Designing a minibinder against FlgA

A site made mostly of beta strands poses a double chemical problem. Its exposed backbone needs hydrogen-bond partners in the right register, while its mix of oily and charged side chains needs a matching surface. Here the site belongs to FlgA, the flagellar basal body P-ring formation protein from Paracoccaceae, and the partner is a 92-residue minibinder. All structures and binding effects below are computed estimates, with no experimental test behind them.

Target sequence: MRWGVLFCLLPLPAFADAVVTNRIVKAGQVITAADLSTVEALIPEAETDLLQIVGQEARVALYPGRPIRKGQVGPPAVIKRNQVVSLTYIIETLFIQTEGRALAQGAVGDVIPIINLMSRKTVQGRVQPDGTVSVSRTEG

Starting binder: MYYLVDAKKAGGYLTIIIRLVDDNGNQIPGSSVLFHFTLEMFRKNKPEIREIFEEFLSSMPEEFKERFKKMIDRLLEKGDKDSSESFKVKVQ

Modelled complex:
């Protein structure tokens, strides 16, 4: 009776908007404001701030009218697959710089596999803002 | 094809550049390694740092390893005075 009514009013959050696309956005495309709309809906893990999504890259294909969920967008790649990049390793005052070929694309902060062009060995490295790749195991 | 090694000690730092060059002396693109470090760090001989250099050297011809180590020893023995050295070693 009175208890069931109160529980049924459980919450539509104050942010009732979810961000959707109004056209197909392919994986790897940078999202523009023209691609986006909002719908009034409570959707778990949906992105709700259109301005934060503009300029990001689609991680998967996005289909019209479907909410954009967290993880489906992220920073645009600054390194393309097969790109020759500078590999750096820094420990204390030791600085090592060499060249490698990226085996995957990456945005800033991504850890991607790079083949060292001199040694032919594959290493994992973190993409830096300047487009270099830092080789690190455990440091953040 | 040759490894070309150039080393410069200045200002308490050692900078070493290793490149692959063809028989005409032209650098092979994408074939360089640069090391830059303080002499103090190298003298500390921390296991972690030593492992990095040993791993790099393990991929090199034996002649390269020997000449590289001797070059480093000479540069360290000259104290903080500026100096430079170079050598080249056939890849195979």

In the starting model, the binder's third strand pairs with the target backbone at Phe95 and Gln97, and its first and second helices reach target Tyr89, Ile91 and Leu94. Each round makes one or more swaps in the running best, initially this starting design.

Q: Binder Phe53, in the second helix, rests against target Leu94. Does F53W make this binder stickier to the target?

A: No, it is predicted to be less sticky, and the swap is dropped. The model cannot place the binder reliably, so there are no new contacts to read. The larger indole ring may not fit.

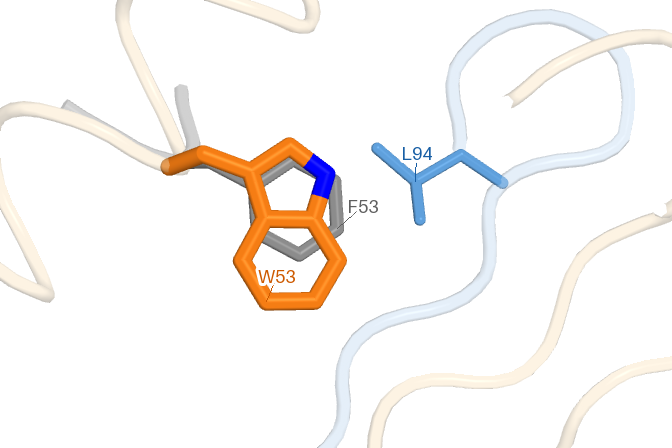
F53W beside target Leu94, with the old side chain gray, the new one orange and target residues blue, as in all close-ups. The close-ups each come from a single predicted structure, whose polar contacts are dashed; the text counts only contacts that most of the models share.

Q: Binder Pro29, in a loop, grazes target Glu99, and binder Glu55, in the second helix, grazes target Lys121. Does P29S with E55D damage binding?

A: It doesn't; predicted binding improves, and both swaps enter the running best. Ser29 still only grazes Glu99 and Asp55 has no lasting contact, but binder Glu51 gains a salt bridge to target Arg137. That bridge may contribute, though neither swap can be credited alone.

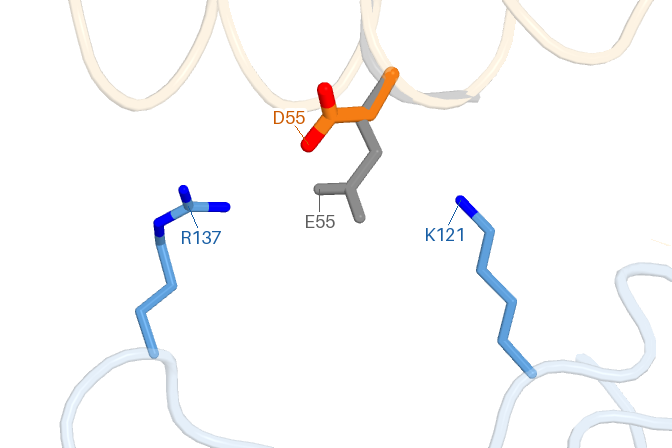
E55D with target Lys121 and Arg137.

Q: Binder Ser31, in the loop before the third strand, brushes target Glu99 and Met118. If we make S31G, do we lose affinity?

A: No, we are predicted to gain it, and Gly31 is carried forward. Its own contacts stay faint, while binder Asp55 now forms a salt bridge with target Lys121. Glycine's backbone freedom may let the binder settle more comfortably.

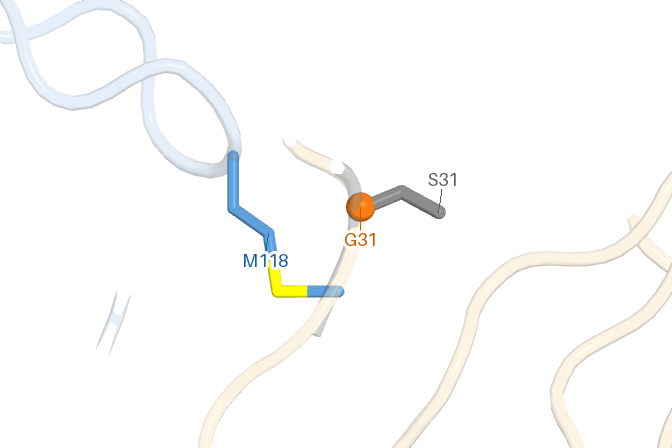
S31G near target Met118.

Q: In the same loop, binder Gly30 makes backbone hydrogen bonds with target Glu99 and Met118. Where does the G30H variant stand relative to the running best?

A: Level with it in predicted binding, so Gly30 stays. His30 gives up those bonds and lies against target Val84 and Leu117, perhaps an even trade.

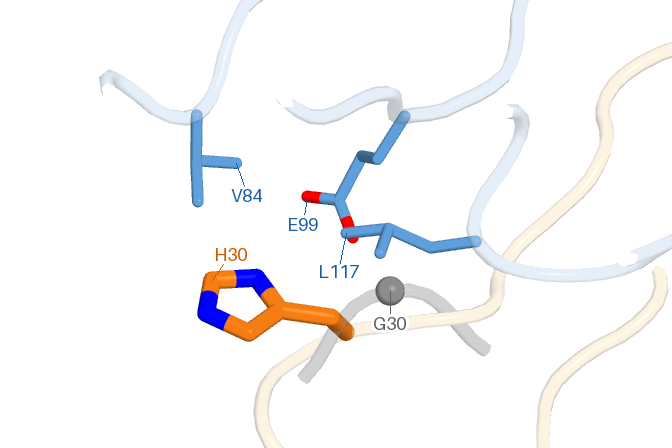
G30H with target Val84, Glu99 and Leu117.

Q: Binder Leu34, in the third strand, contacts target Phe95 and pairs with the backbone of target Gln97, while binder Phe53 meets target Leu94. Does L34I with F53L help or hurt?

A: It hurts predicted binding badly, and both swaps are discarded. No dependable bound arrangement emerges. Both new residues remain hydrophobic, which suggests that shape matters, but either could be responsible.

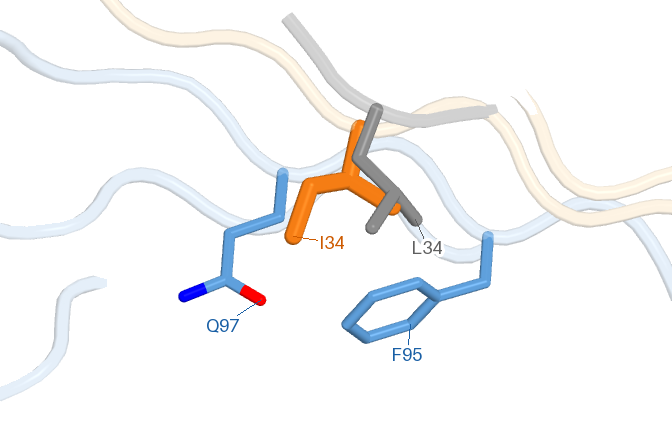
L34I with target Phe95 and Gln97.

Q: Binder Val33, in the third strand, sits against target Thr98 and Met118, and binder Met41, in the first helix, against target Thr93 and Leu94. Does V33T with M41A weaken or strengthen the binder's grip?

A: It greatly weakens the modelled grip, and neither swap is kept. Thr33 hydrogen-bonds to Thr98 but leaves Met118, while Ala41 loses Leu94 and scarcely reaches Thr93. Among other shifts, binder Ile18 picks up Met118 and binder Thr38 loses its backbone bond to Thr93. Lost nonpolar contact at either swapped position may outweigh the gains.

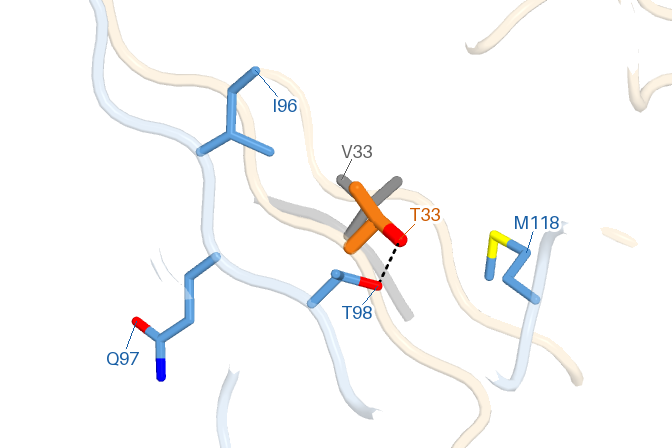
V33T with target Ile96, Gln97, Thr98 and Met118.

Q: Binder Leu34 still lies along target Phe95 and Gln97, and binder Phe53 against target Leu94. Does L34W with F53W make the binder stickier?

A: No, it is predicted to be far less sticky, and the pair is dropped. The complex is too uncertain to interpret, though crowding is plausible. F53W was already unfavorable alone, and the larger setback hints that Trp34 adds to the trouble.

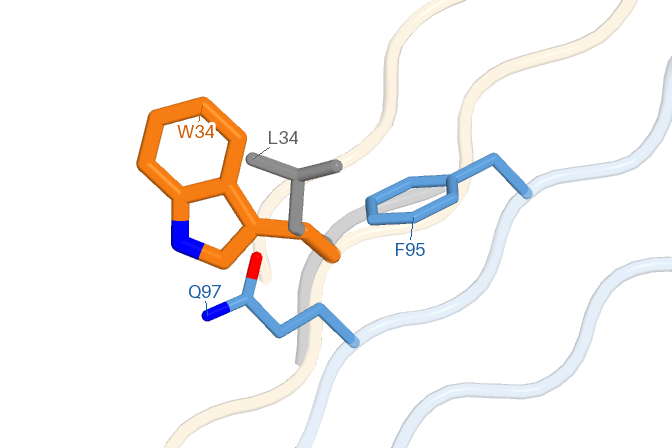
L34W with target Phe95 and Gln97.

Q: Binder Gly30 bonds through its backbone to target Glu99 and Met118, and binder Phe53 touches target Leu94. Does G30N with F53Y damage binding?

A: It does; predicted binding suffers severely, and the running best stands. With no trustworthy placement, contacts cannot explain why. Every variant replacing Phe53 has fallen behind, which makes tyrosine's added hydroxyl a suspect without clearing Asn30.

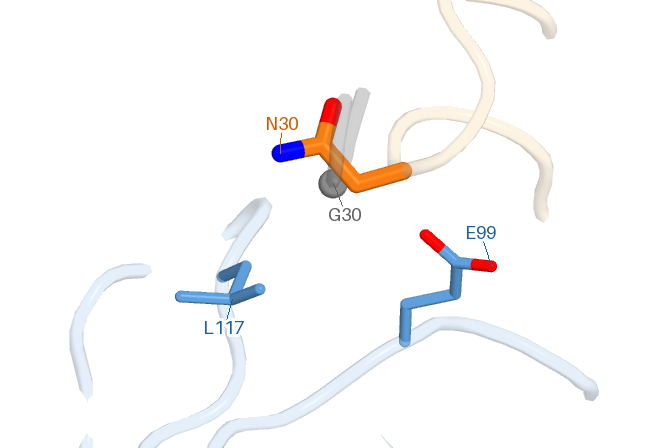
G30N with target Glu99 and Leu117.

Q: Binder Asp55 forms a salt bridge with target Lys121. If we make D55N, do we lose affinity?

A: No, computed affinity is kept, and without a gain Asp55 stays. The similarly sized but neutral Asn55 has no persistent target contact, so the bridge probably adds little, as is common for ion pairs exposed to water.

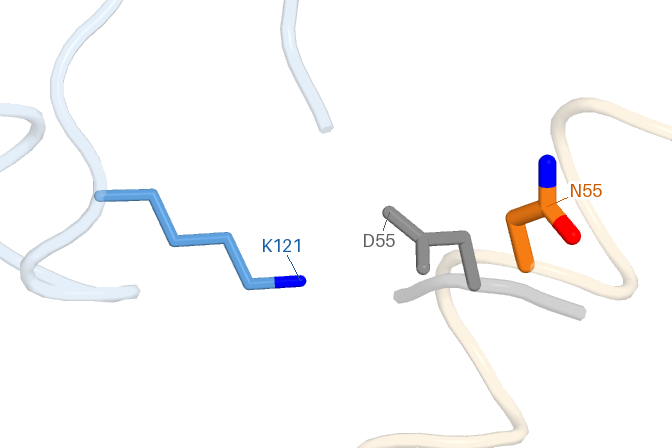
D55N beside target Lys121.

Q: Binder Met41 lies across target Thr93 and Leu94. Where does the M41N variant stand relative to the running best?

A: Far behind in predicted binding, so it is set aside. Asn41 hydrogen-bonds to Thr93 but loses Leu94. Binder Thr38 also loses its backbone bond to Thr93, and binder Lys46 and Ile49 lose close packing with target Glu92 and Ile91, respectively. A short polar group seems a poor substitute for methionine's long, oily chain.

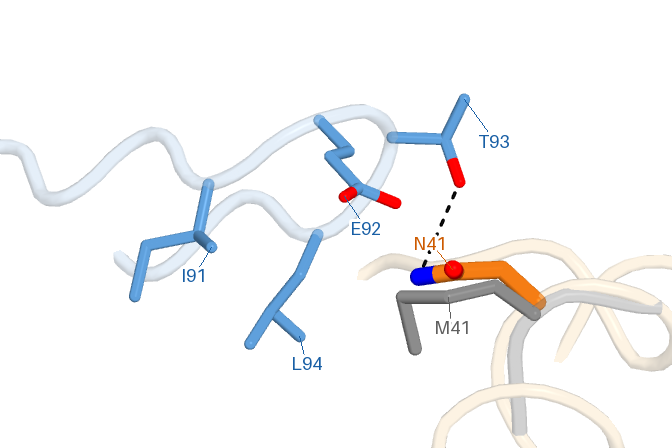
M41N with target Ile91, Glu92, Thr93 and Leu94.

Q: Binder Lys46, in the loop between the first two helices, leans on target Glu92 and forms a salt bridge with it. Does K46I help or hurt?

A: It hurts predicted binding greatly, and Lys46 stays. The model finds no convincing way to seat the binder. Isoleucine has neither lysine's charge nor its reach, so it probably leaves Glu92 without a partner.

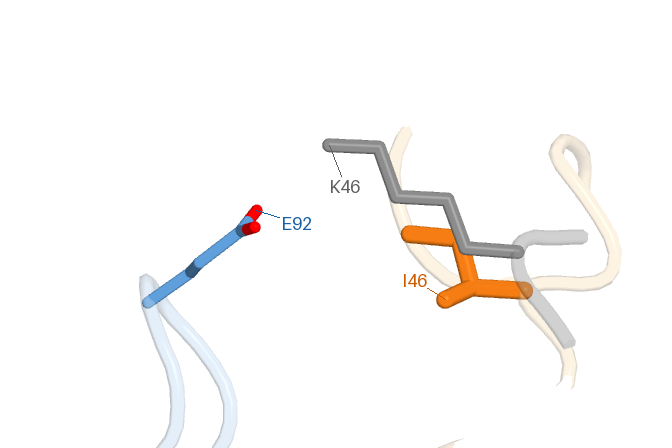
K46I beside target Glu92.

Q: Binder Phe56, in the second helix, makes only glancing contact with target Met118. Does F56Q weaken or strengthen the grip?

A: It strengthens the modelled grip, and this variant becomes the running best. Gln56 nestles against target Tyr89 and Ile96 and hydrogen-bonds to target Asn116, while binder Ser59 bonds to the backbone of Met118. Binder Ile49 and Phe53 lose contact with target Leu94 in this model. A slimmer, flexible chain with a polar tip appears to suit this mixed patch better than a ring.

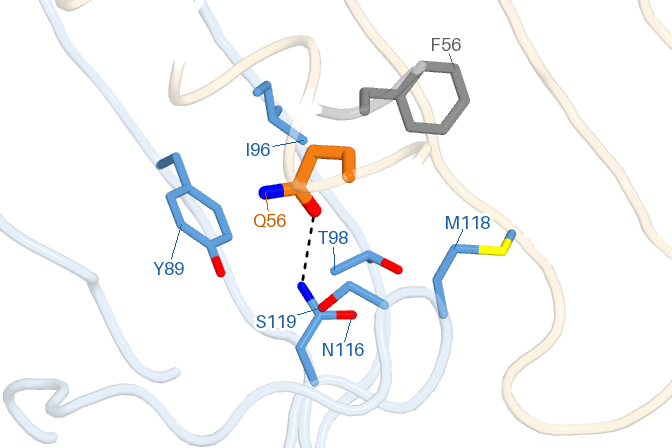
F56Q with target Tyr89, Ile96, Asn116 and Met118.

Q: Binder Asp55 remains paired with target Lys121. Does D55Y make the binder stickier?

A: No, it is predicted to be less sticky, and the swap is dropped. Tyr55 rests on Lys121 without a salt bridge. Since asparagine lost that bridge harmlessly in an earlier design, the ring's bulk is a likelier cause than the missing charge.

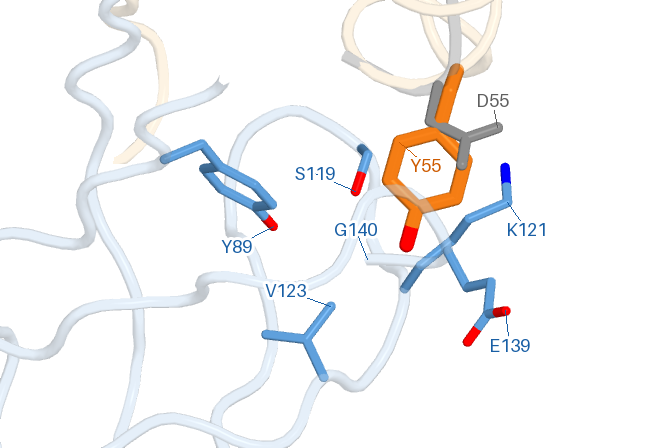
D55Y with target Tyr89, Ser119, Lys121 and Val123.

Q: Binder Met41 now contacts target Glu92 and Leu94. Does M41K damage binding?

A: It does; predicted binding suffers, and Met41 stays. Lys41 makes a salt bridge with Glu92 but abandons Leu94, and binder Thr38 loses a hydrogen bond to target Thr93. The new charge pair apparently does not repay those losses.

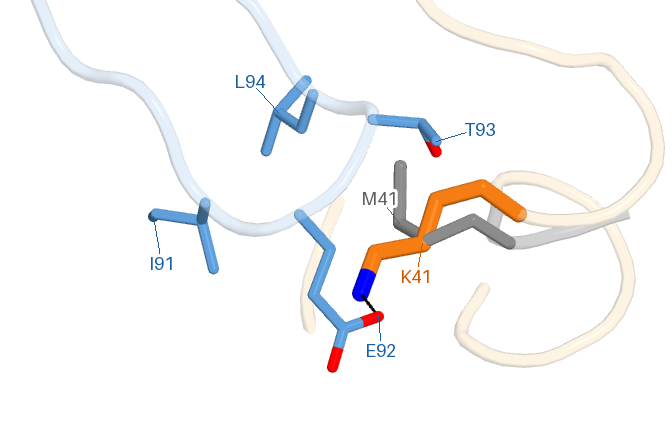
M41K with target Ile91, Glu92, Thr93 and Leu94.

Q: Binder Ser32, in the third strand, has a backbone hydrogen bond to target Thr98, while binder Glu40, in the first helix, has no regular target partner. If we make S32T and E40D, do we lose affinity?

A: No, predicted affinity rises, and both swaps join the running best. Thr32 keeps the bond, Asp40 remains unengaged, and binder Ile49 gains contact with target Glu92. These contacts explain little. Threonine's preference for strands might help, but the two swaps are not tested separately.

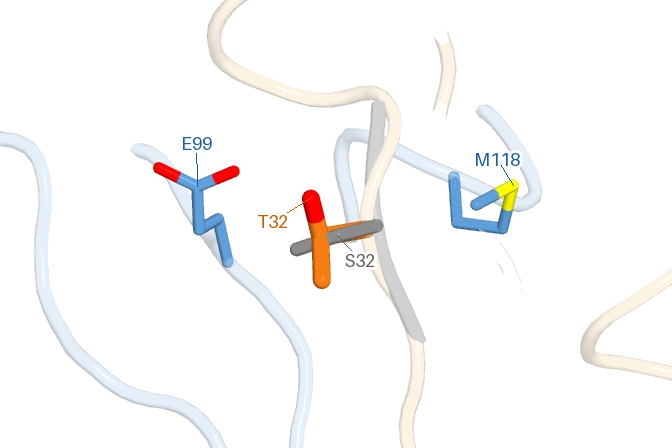
S32T with target Glu99 and Met118.

Q: In this running best, binder Met41 spans target Glu92, Thr93 and Leu94. Where does the M41D variant stand?

A: Far behind in predicted binding, and it is discarded. Asp41 hydrogen-bonds to Thr93 but loses Leu94 and brings a negative charge close to Glu92. Binder Lys46 loses its salt bridge to Glu92, and binder Thr38 its backbone bond to Thr93. Repulsion probably compounds the loss of nonpolar contact.

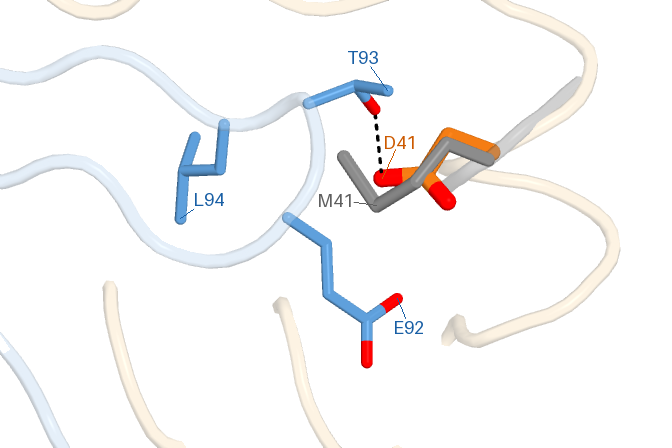
M41D with target Glu92, Thr93 and Leu94.

Q: Binder Gly30 now has just its backbone bond to target Glu99. In this setting, does G30H help or hurt?

A: It hurts predicted binding sharply, so Gly30 stays. His30 keeps the bond and touches target Val84, Glu99 and Leu117. Farther away, however, binder Thr38, Lys46 and Ile49 each lose a contact with the target stretch from Ile91 to Thr93. A swap that was neutral before F56Q, S32T and E40D may now shift the whole binder.

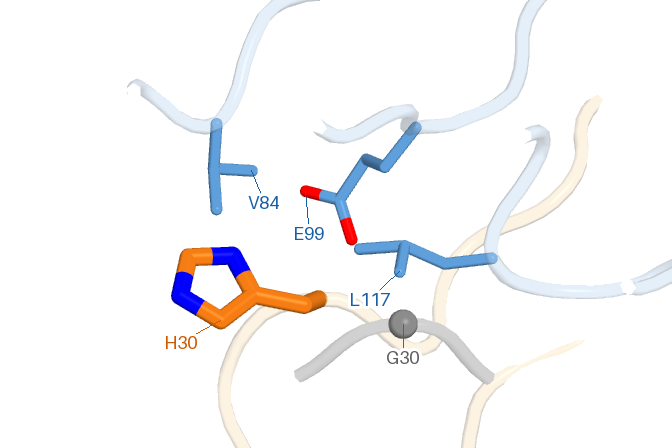
G30H with target Val84, Glu99 and Leu117.

Q: Binder Met41 covers target Glu92, Thr93 and Leu94, while binder Asn45, in a loop, makes no consistent contact. Does M41D with N45Q weaken or strengthen the grip?

A: It greatly weakens the modelled grip, and neither swap is kept. Asp41 again bonds to Thr93 near the like-charged Glu92, binder Thr38 loses its hydrogen bonds to Thr93, and Gln45 finds no partner. M41D alone fared similarly, so it probably accounts for the loss.

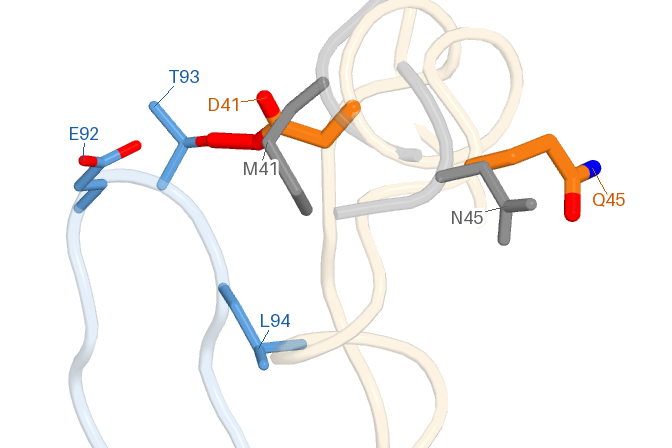
M41D and N45Q with target Glu92, Thr93 and Leu94.

Q: Binder Thr38, in the third strand, touches target Thr93 and hydrogen-bonds to it through both backbone and side chain. Does T38V make the binder stickier?

A: No, it is predicted to be much less sticky, and Thr38 stays. Val38 still touches Thr93 but makes neither bond. Binder Met41 slips off target Glu92 and Leu94, although binder Ile52 picks up Leu94. Valine is nearly threonine's shape, with a methyl replacing the hydroxyl, so that hydroxyl likely anchors this end of the strand.

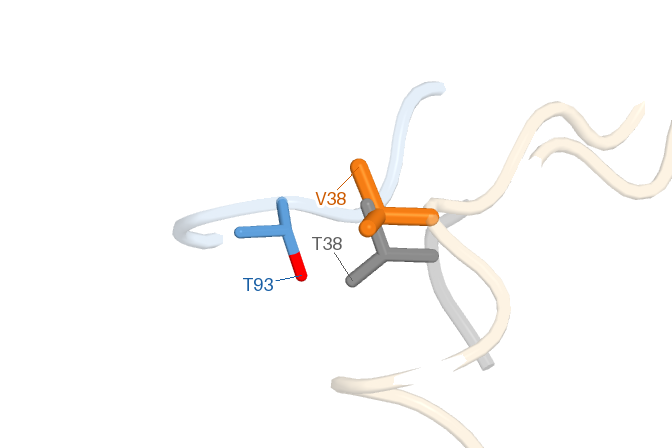
T38V beside target Thr93.

The best design overall carries P29S, S31G, S32T, E40D, E55D and F56Q. It is predicted to bind far better than the start, and its interface is modelled with confidence.

Final binder: MYYLVDAKKAGGYLTIIIRLVDDNGNQISGGTVLFHFTLDMFRKNKPEIREIFEDQLSSMPEEFKERFKKMIDRLLEKGDKDSSESFKVKVQ

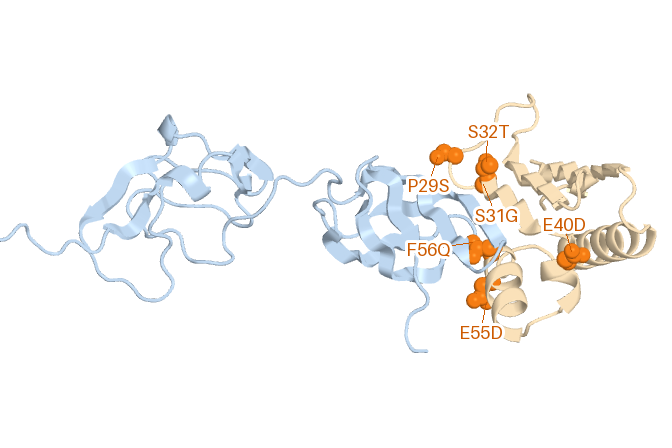
The final complex, with the target pale blue, the binder pale orange and side chains that differ from the start as orange spheres.

The predictions favor a binder whose strand, from Thr32 to Thr38, runs along target Thr93 to Thr98. Binder Leu34 and His36 pair with the target backbone, while Val33, Phe35 and Phe37 cover target Met118, Ile96 and Leu94. Around the target's Glu92 and Thr93 loop, they favor a hydroxyl at binder position 38, a long nonpolar chain at 41 and a positive charge at 46. In the second helix, they favor isoleucines at 49 and 52 against target Ile91, phenylalanine at 53, which touches Leu94 again in the final model, a small polar residue at 55, and glutamine at 56 to reach target Asn116. Glycines suit binder loop positions 30 and 31.

The predictions argue against polar or charged replacements at binder position 41, especially an acid beside target Glu92, and against bulkier rings at 53 or 55. They also discourage buying a new local contact at the expense of the existing hold on target Ile91 through Leu94.